The target is the 2,3-diphosphoglycerate-dependent phosphoglycerate mutase of Porphyromonas. The site spans several loops and short helices, offering aromatic and aliphatic side chains alongside charged residues and exposed backbone.

Target sequence: MKLLLIRHTSVDVKPGLCYGASDVPLRDSFCEEAALVKTRLSGYQIDQAFTSPLSRCKRLAEYCGFPHAVADSRLIERNFGAWEGLEYARINDPQLHLWYDDFVHTRATEGESFMDVVHRTEGFLEELKETIPPPHTSALFTHGGVITALRFLVEHCSLDNILDLQVPYGTVYPLEL

Starting minibinder, 63 residues: NRLMDELREYYEKRGSFTSKQMIRFAELFIDLVRSGFIPRTERDKRDFARFQDFYFEILELFH

Predicted structure:
Amino acid sequence: MKLLLIRHTSVDVKPGLCYGASDVPLRDSFCEEAALVKTRLSGYQIDQAFTSPLSRCKRLAEYCGFPHAVADSRLIERNFGAWEGLEYARINDPQLHLWYDDFVHTRATEGESFMDVVHRTEGFLEELKETIPPPHTSALFTHGGVITALRFLVEHCSLDNILDLQVPYGTVYPLEL
Amino acid sequence: NRLMDELREYYEKRGSFTSKQMIRFAELFIDLVRSGFIPRTERDKRDFARFQDFYFEILELFH
Repeated sequence: MKLLLIRHTSVDVKPGLCYGASDVPLRDSFCEEAALVKTRLSGYQIDQAFTSPLSRCKRLAEYCGFPHAVADSRLIERNFGAWEGLEYARINDPQLHLWYDDFVHTRATEGESFMDVVHRTEGFLEELKETIPPPHTSALFTHGGVITALRFLVEHCSLDNILDLQVPYGTVYPLEL
Repeated sequence: NRLMDELREYYEKRGSFTSKQMIRFAELFIDLVRSGFIPRTERDKRDFARFQDFYFEILELFH
């Protein structure tokens, strides 16, 4: 089956702000960015759509013609827990240093590790394989960290360069499952 | 300043960074900011601005 991994458009947050599961506003350029995403999708026959329940993904799904995209919480960005809404430079939590040493396995305080995101997205993919016809194409309106986790799972990428898997805002990334 | 020198060394190699090296750069820059460092020479002002821009680029990779 084919997946179209779609990263939401640019967000209007202070540089250096930590966010993931928090619902943050989109930039005023949304309509311009979303129009490009819709154009990038026009070459595909999309059989169903799924979305993160966060507004930055749902608004893009609606704009692209999928107002009934199925919301699934396994598509939410990595939860940074107690760090959400803080500037990274102002986080005094000792856990932050452990996270810098091993961001892949270290959980944010009251939050998730990268591997926690991998595990919940793996569960989502297993459900798709059981419920979606193999020749279908599914659109997934989601976040940068979730796309990274899905690419890691399916493309068997190295953890050493995991941050290189991140795609730009408004990217449509085709992935064969 | 020792952190500035370390950041300069990392910054010169940024085109070939692994994820761990990118994260290490961000950690060093946060340490510099939290130390209360204020760039005073034209060299330090220019380099600090470059490091800050790259630091923000790295942080965007987590989202």

The binder's second helix lies against target Tyr88, Ala89, Tyr100, Phe103 and Leu163, while its third helix and tail reach target Pro15, Gly16, Tyr19 and Trp99. All structures, and all calls on whether a swap helps, harms or preserves binding, are computed rather than measured. Each mutant is built on the template, the best design so far, and compared with it.

With Phe62Gln in place, the binder is predicted to bind far worse. In the template, Phe62 sits at the end of the third helix against target Trp99, Phe103 and Leu163. The mutant cannot be placed reliably on the target, so its contacts are unknown, but this template may depend on the ring's hydrophobic packing. The swap is dropped.

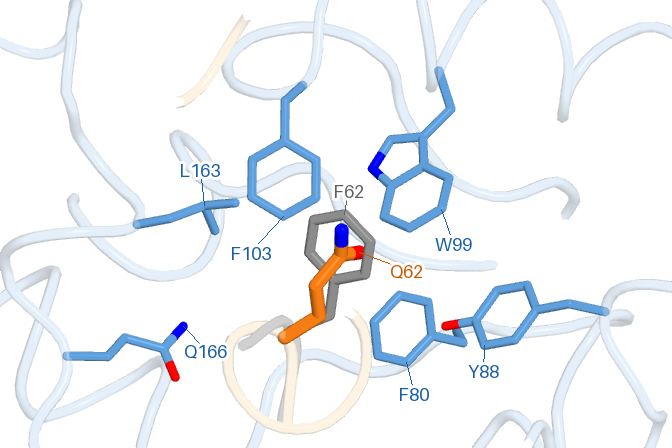
Phe62Gln, with the old side chain in gray, the new one in orange and target residues, including Trp99, Phe103 and Leu163, in blue. The close-ups each come from a single predicted structure, whose polar contacts are dashed; some don't hold up in repeat predictions, and the text doesn't count them.

With Phe62Val and His63Met installed, the mutant is expected to prove a far inferior binder. Besides the Phe62 ring, it gives up the terminal histidine, which rests against target Tyr19, Phe80 and Tyr88 and hydrogen bonds to Tyr88. No trustworthy bound structure emerges, and the cost cannot be divided between the swaps. The template stands.

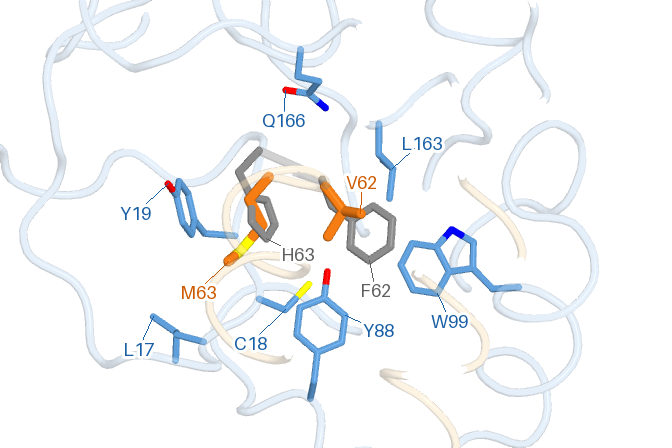
Phe62Val and His63Met near target Tyr19, Tyr88, Trp99 and Leu163.

Relative to the template, Lys13Asn with Arg34Leu makes the predicted interaction weaker. Binder position 13, in the first helix, has no lasting target contact either way. Arg34, in the second, hydrogen bonds to target Asn92 and the Ala89 backbone, whereas leucine only grazes Ala89. Losing those polar links is the likelier cause, and neither swap is kept.

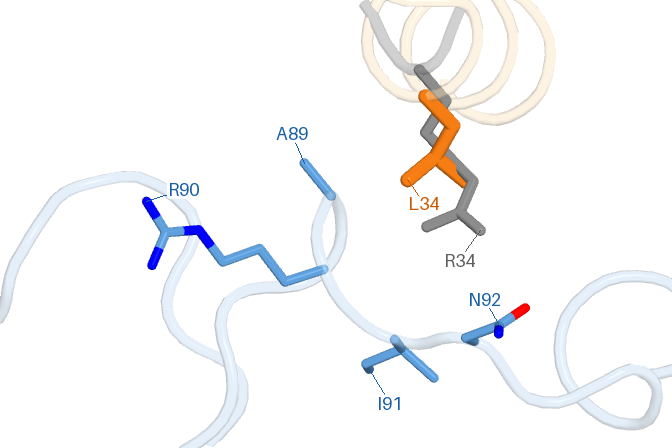
Arg34Leu beside target Ala89, Arg90, Ile91 and Asn92.

With Ile23Met and Arg34Lys in place, the binder is predicted to bind better. In the second helix, Met23 retains target Tyr100 and Phe103 and trades Leu163 for Trp99. Lys34 replaces the arginine's bonds with packing against target Ala89 and a hydrogen bond to the Ile91 backbone. Flexible methionine may settle among the rings more easily than branched isoleucine, though neither swap is tested alone. This mutant becomes the template.

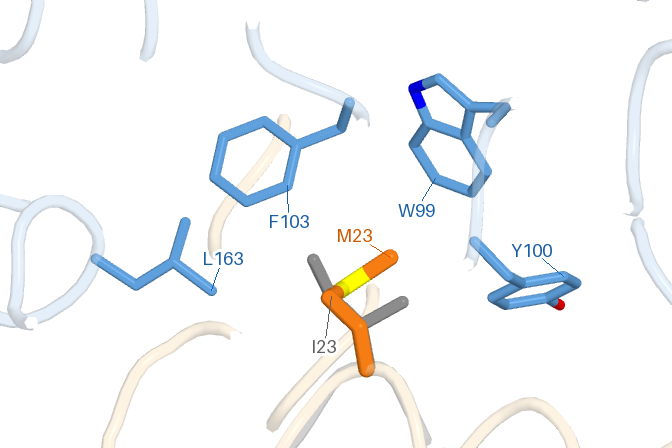
Ile23Met among target Trp99, Tyr100, Phe103 and Leu163.

With Tyr10Leu, Phe56Tyr and Phe62Gln installed, the mutant is expected to prove a superior binder. Binder position 10 stays off the interface, and Tyr56 lies against target Pro15 and Gly16 as phenylalanine does. Gln62 loses target Leu163 but keeps Trp99 and Phe103 and adds a hydrogen bond to Arg78, while binder Met23 now reaches Leu163. Phe62Gln alone fares very badly in the starting design, so its effect seems to depend on the surrounding sequence, perhaps on Met23 covering the same patch. All three swaps carry forward.

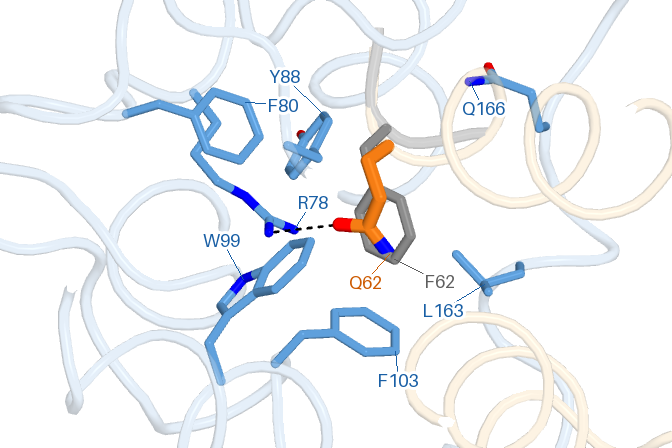
Phe62Gln with target Arg78, Trp99, Phe103 and Leu163.

Relative to the template, Ser19Thr weakens the modelled interaction. At the start of the second helix, binder Ser19 hydrogen bonds to the backbone of target Asp160, Ile162 and Leu163. Threonine keeps these bonds and adds packing against Phe103 and Ile162, but binder Met23 loses target Leu163 and binder Gln62 loses target Phe103. The extra methyl may crowd its neighbours, and serine stays.

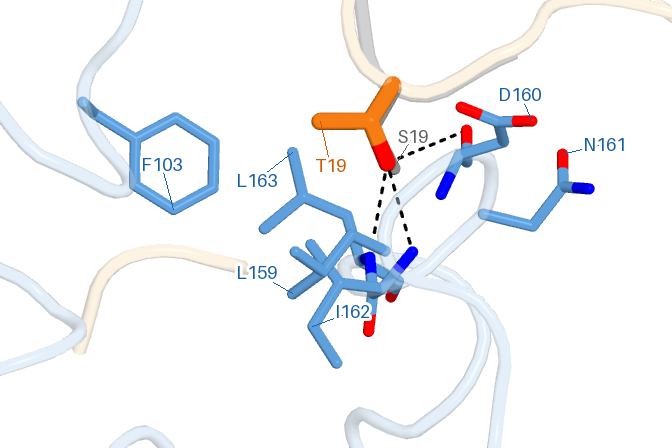
Ser19Thr beside target Phe103, Asp160, Ile162 and Leu163.

With Tyr55Ala in place, the binder is predicted to bind better. Tyr55, in the third helix, only brushes target Tyr88, Ala89 and Tyr100, and alanine makes no persistent contact. Elsewhere, binder Val33, Leu59 and Glu60 gain packing against target Ala89, Trp99 and Tyr19 respectively, although some contact with Tyr100 and a hydrogen bond to Gln166 disappear. Removing a bulky, poorly engaged ring may let the helices seat better. This mutant is the new template.

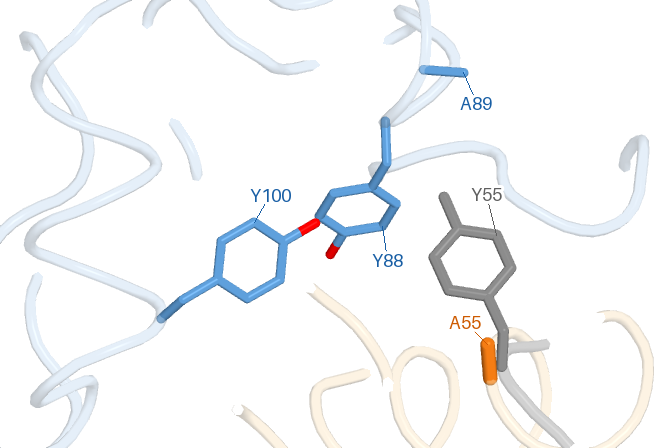
Tyr55Ala opposite target Tyr88, Ala89 and Tyr100.

With Gln62Asn installed, the mutant is expected to be a roughly equivalent binder. The shorter amide still meets target Trp99 but loses Phe103 and the hydrogen bond to Arg78. That bond therefore appears dispensable in this template, which keeps glutamine.

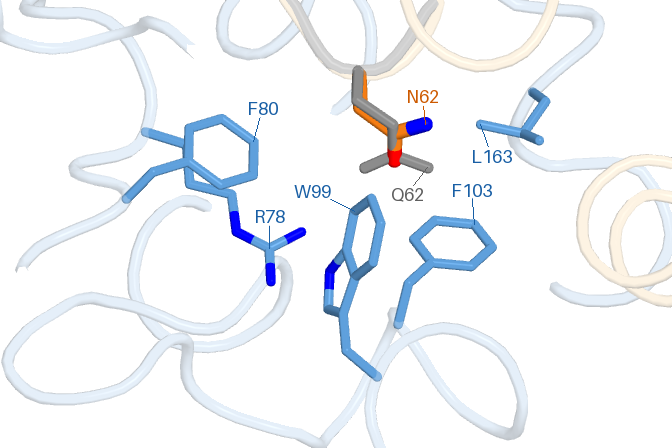
Gln62Asn near target Arg78, Trp99 and Phe103.

Relative to the template, Phe17Leu with Glu27Lys leaves the predicted interaction about as strong. The binder's loop residue 17 loses a faint touch on target Asn161. In the second helix, Lys27 keeps target Tyr100, exchanges a hydrogen bond to His97 for packing, and forms a salt bridge with Asp101. The charge pairing brings no evident net gain, possibly because water competes for it. Neither swap is kept.

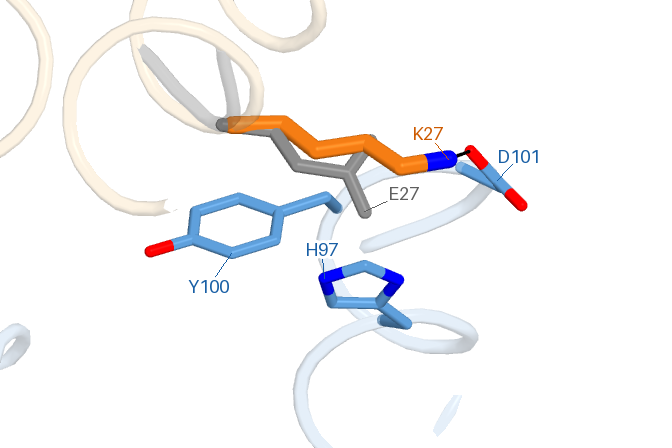
Glu27Lys with target His97, Tyr100 and Asp101.

With Ala26Ser in place, the binder is predicted to bind about the same. Both small side chains merely skim target Tyr100 from the second helix, and the added hydroxyl finds no partner on the target. Alanine stays.

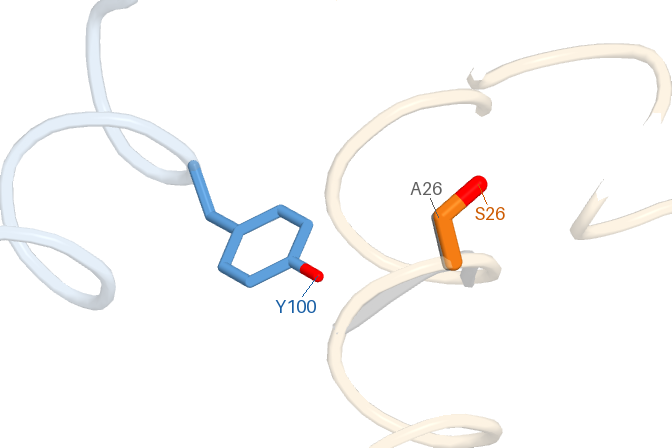
Ala26Ser beside target Tyr100.

With Ser19Asp and Leu59Lys installed, the mutant is expected to prove a far inferior binder. Asp19 keeps backbone partners at target Ile162 and Leu163 but loses the hydrogen bonds to Asp160, and brings a negative charge near that acidic residue. In the third helix, Lys59 leaves target Trp99 for Gly16 and the Leu17 backbone, while binder Glu60 loses target Tyr19. Either new charge could be costly to bury, and both are dropped.

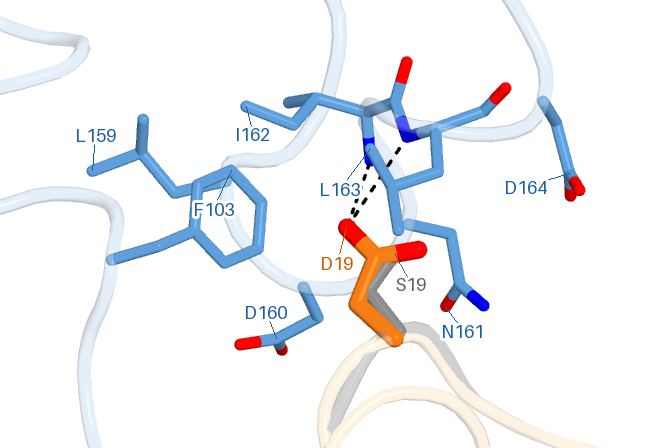
Ser19Asp beside target Asp160, Asn161, Ile162 and Leu163.

Relative to the template, Ala26Arg with Leu59Tyr makes the computed interaction weaker. Arg26 reaches further than alanine, lying against target Tyr88 and Tyr100. Tyr59 keeps target Tyr88 but, like lysine, gives up Trp99 for Gly16 and Leu17. Binder Val33 also loses target Ala89, and binder Tyr56 loses Gly16. The larger side chains may gain contacts at their neighbours' expense. The template is unchanged.

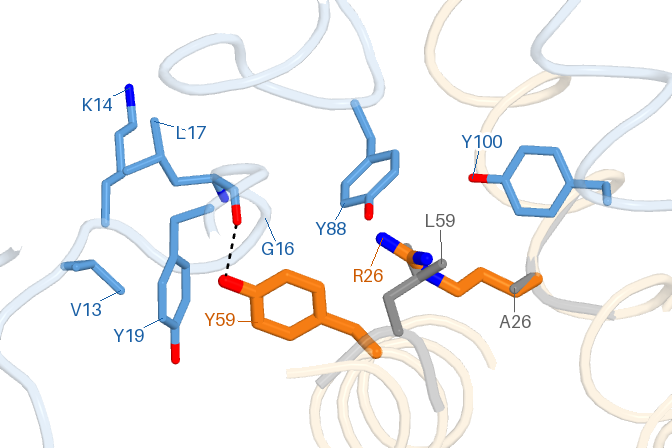
Ala26Arg and Leu59Tyr with target Gly16, Leu17, Tyr88 and Tyr100.

With Ser19Ile and Met23Trp in place, the binder is predicted to bind far worse. Ile19 touches target Asp160 but makes none of serine's hydrogen bonds. Trp23 still meets target Trp99, Tyr100 and Phe103, yet target Leu163 loses contact with binder positions 22, 23 and 61. The missing hydroxyl and added bulk may together disturb the fit around Leu163. Both swaps are dropped.

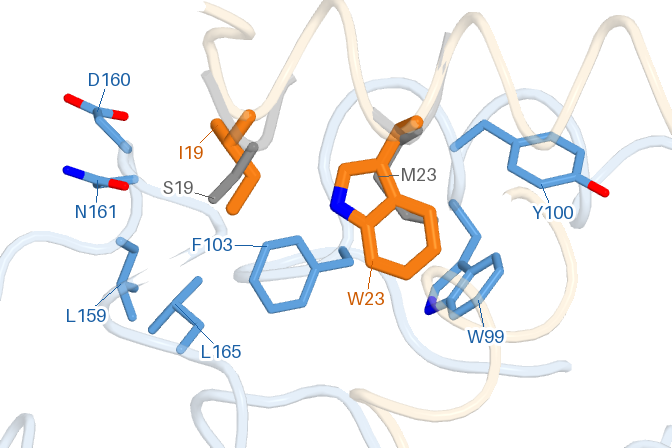
Ser19Ile and Met23Trp near target Trp99, Tyr100, Phe103 and Asp160.

With Leu61Ser installed, the mutant is expected to be a comparable binder. Leu61, late in the third helix, rests on target Leu163 and Gln166, whereas serine makes only glancing contacts. Binder Ser19 gains a hydrogen bond to the target Leu159 backbone, and binder Gln62 trades target Arg78 and Phe103 for Leu163. These shifts may offset the lost packing. Leucine stays.

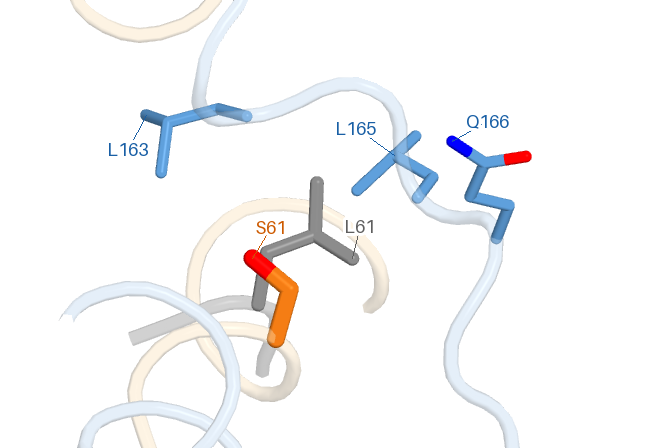
Leu61Ser beside target Leu163, Leu165 and Gln166.

Relative to the template, Met22Leu with His63Ser makes the predicted interaction neither clearly stronger nor weaker. Either residue at binder position 22 contacts target Leu163. Ser63 loses target Phe80 and Tyr88, but stays against Tyr19, bonds to its backbone and keeps the main-chain hydrogen bond with Gly144. The histidine ring seems optional here. Neither swap carries forward.

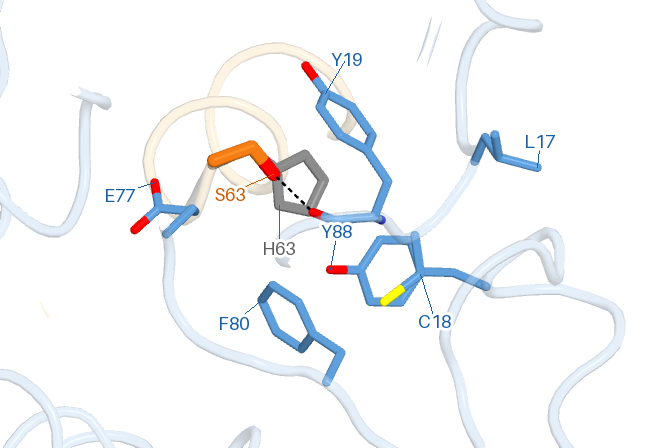
His63Ser among target Tyr19, Phe80 and Tyr88.

With Ile30Val in place, the binder is predicted to bind about as well. Valine is a carbon shorter but still reaches target Tyr88 and Ala89 from the second helix, which appears to be enough. The template retains isoleucine.

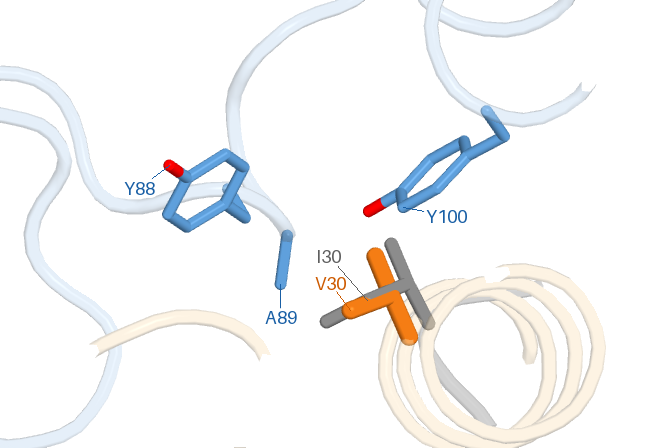
Ile30Val near target Tyr88, Ala89 and Tyr100.

With Ile30Leu, Glu60Tyr and Leu61Phe installed, the mutant is expected to prove an inferior binder. Leu30 adds target Tyr100 to its contacts, and Phe61 keeps leucine's partners while adding a backbone bond to target Gly145. Tyr60 gives up glutamate's salt bridge with target Arg7 and hydrogen bonds to Tyr19 and Tyr169, making backbone-mediated bonds with Arg7, Gly16 and Leu17 instead. The lost charge pair is a plausible cause, though it is not isolated. None of the swaps is kept.

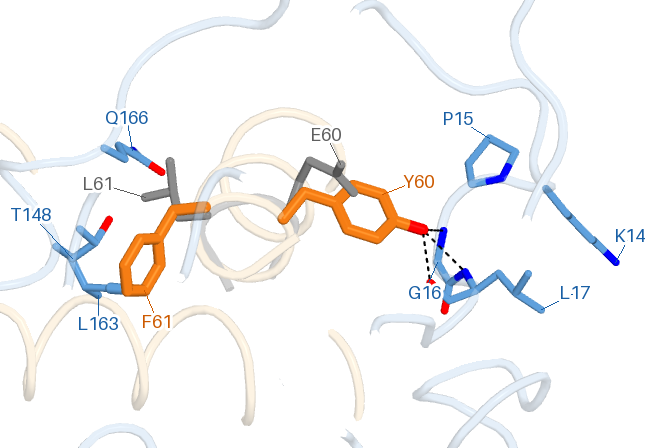
Glu60Tyr and Leu61Phe with target Gly16, Leu17, Leu163 and Gln166.

Relative to the template, His63Ile leaves the modelled interaction essentially as strong. Isoleucine keeps target Tyr19 and Phe80, trades Tyr88 for Glu77, and preserves the main-chain bond with Gly144. Histidine, serine and isoleucine all share that bond, suggesting that backbone placement matters more here than side-chain identity. The template stands.

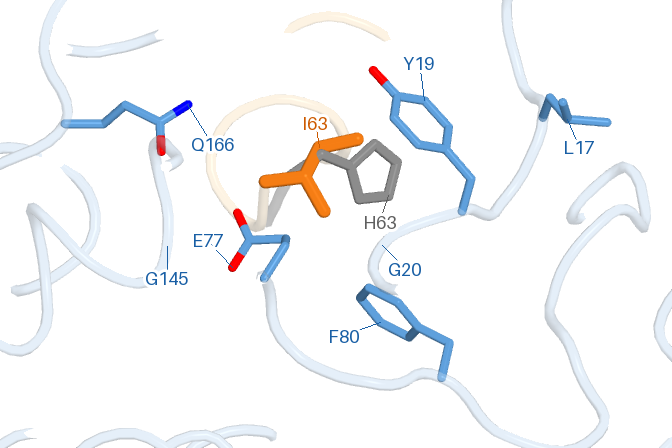
His63Ile among target Tyr19, Glu77 and Phe80.

The best design overall is the template carrying Tyr10Leu, Ile23Met, Arg34Lys, Tyr55Ala, Phe56Tyr and Phe62Gln. It is predicted to bind far better than the start, with a confidently modelled interface.

Final sequence: NRLMDELRELYEKRGSFTSKQMMRFAELFIDLVKSGFIPRTERDKRDFARFQDFAYEILELQH

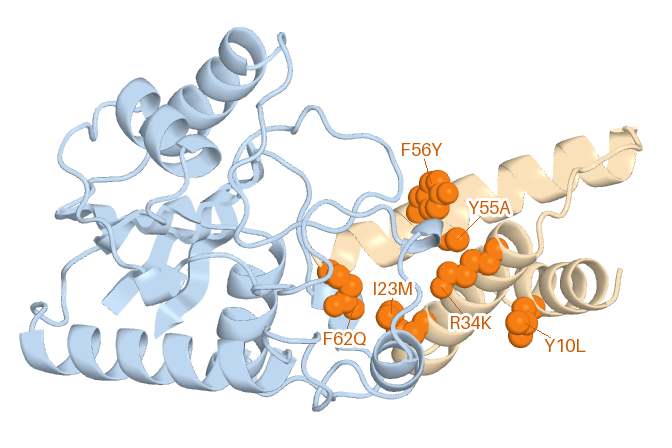
The final complex, with the target pale blue, the binder pale orange and side chains that differ from the start as orange spheres.

Against this target, the predictions favor a binder that covers the hydrophobic patch of Trp99, Tyr100, Phe103 and Leu163 and holds it between polar anchors. On the binder, that means a flexible methionine at 23, leucine at 59 against target Tyr88 and Trp99, and a modest aliphatic residue at 30. The favored anchors are a small serine at 19 for the target backbone around Asp160, glutamate at 60 for target Arg7, and a long hydrogen-bond donor at 34. The preferences at 23, 34, 59 and 60 are inferred from combined swaps and are less certain.

Binder position 55 does better with alanine than tyrosine. Position 62 accepts an amide against target Trp99 in the later templates, although glutamine fares badly in the starting one, while 27, 61 and 63 tolerate quite different side chains. The predictions argue against enlarging Ser19, even by a methyl, and more tentatively against lysine or tyrosine at 59, a nonpolar residue at 34 and removing the charge at 60. Added bulk that gains local contacts while displacing its neighbours' contacts is best avoided.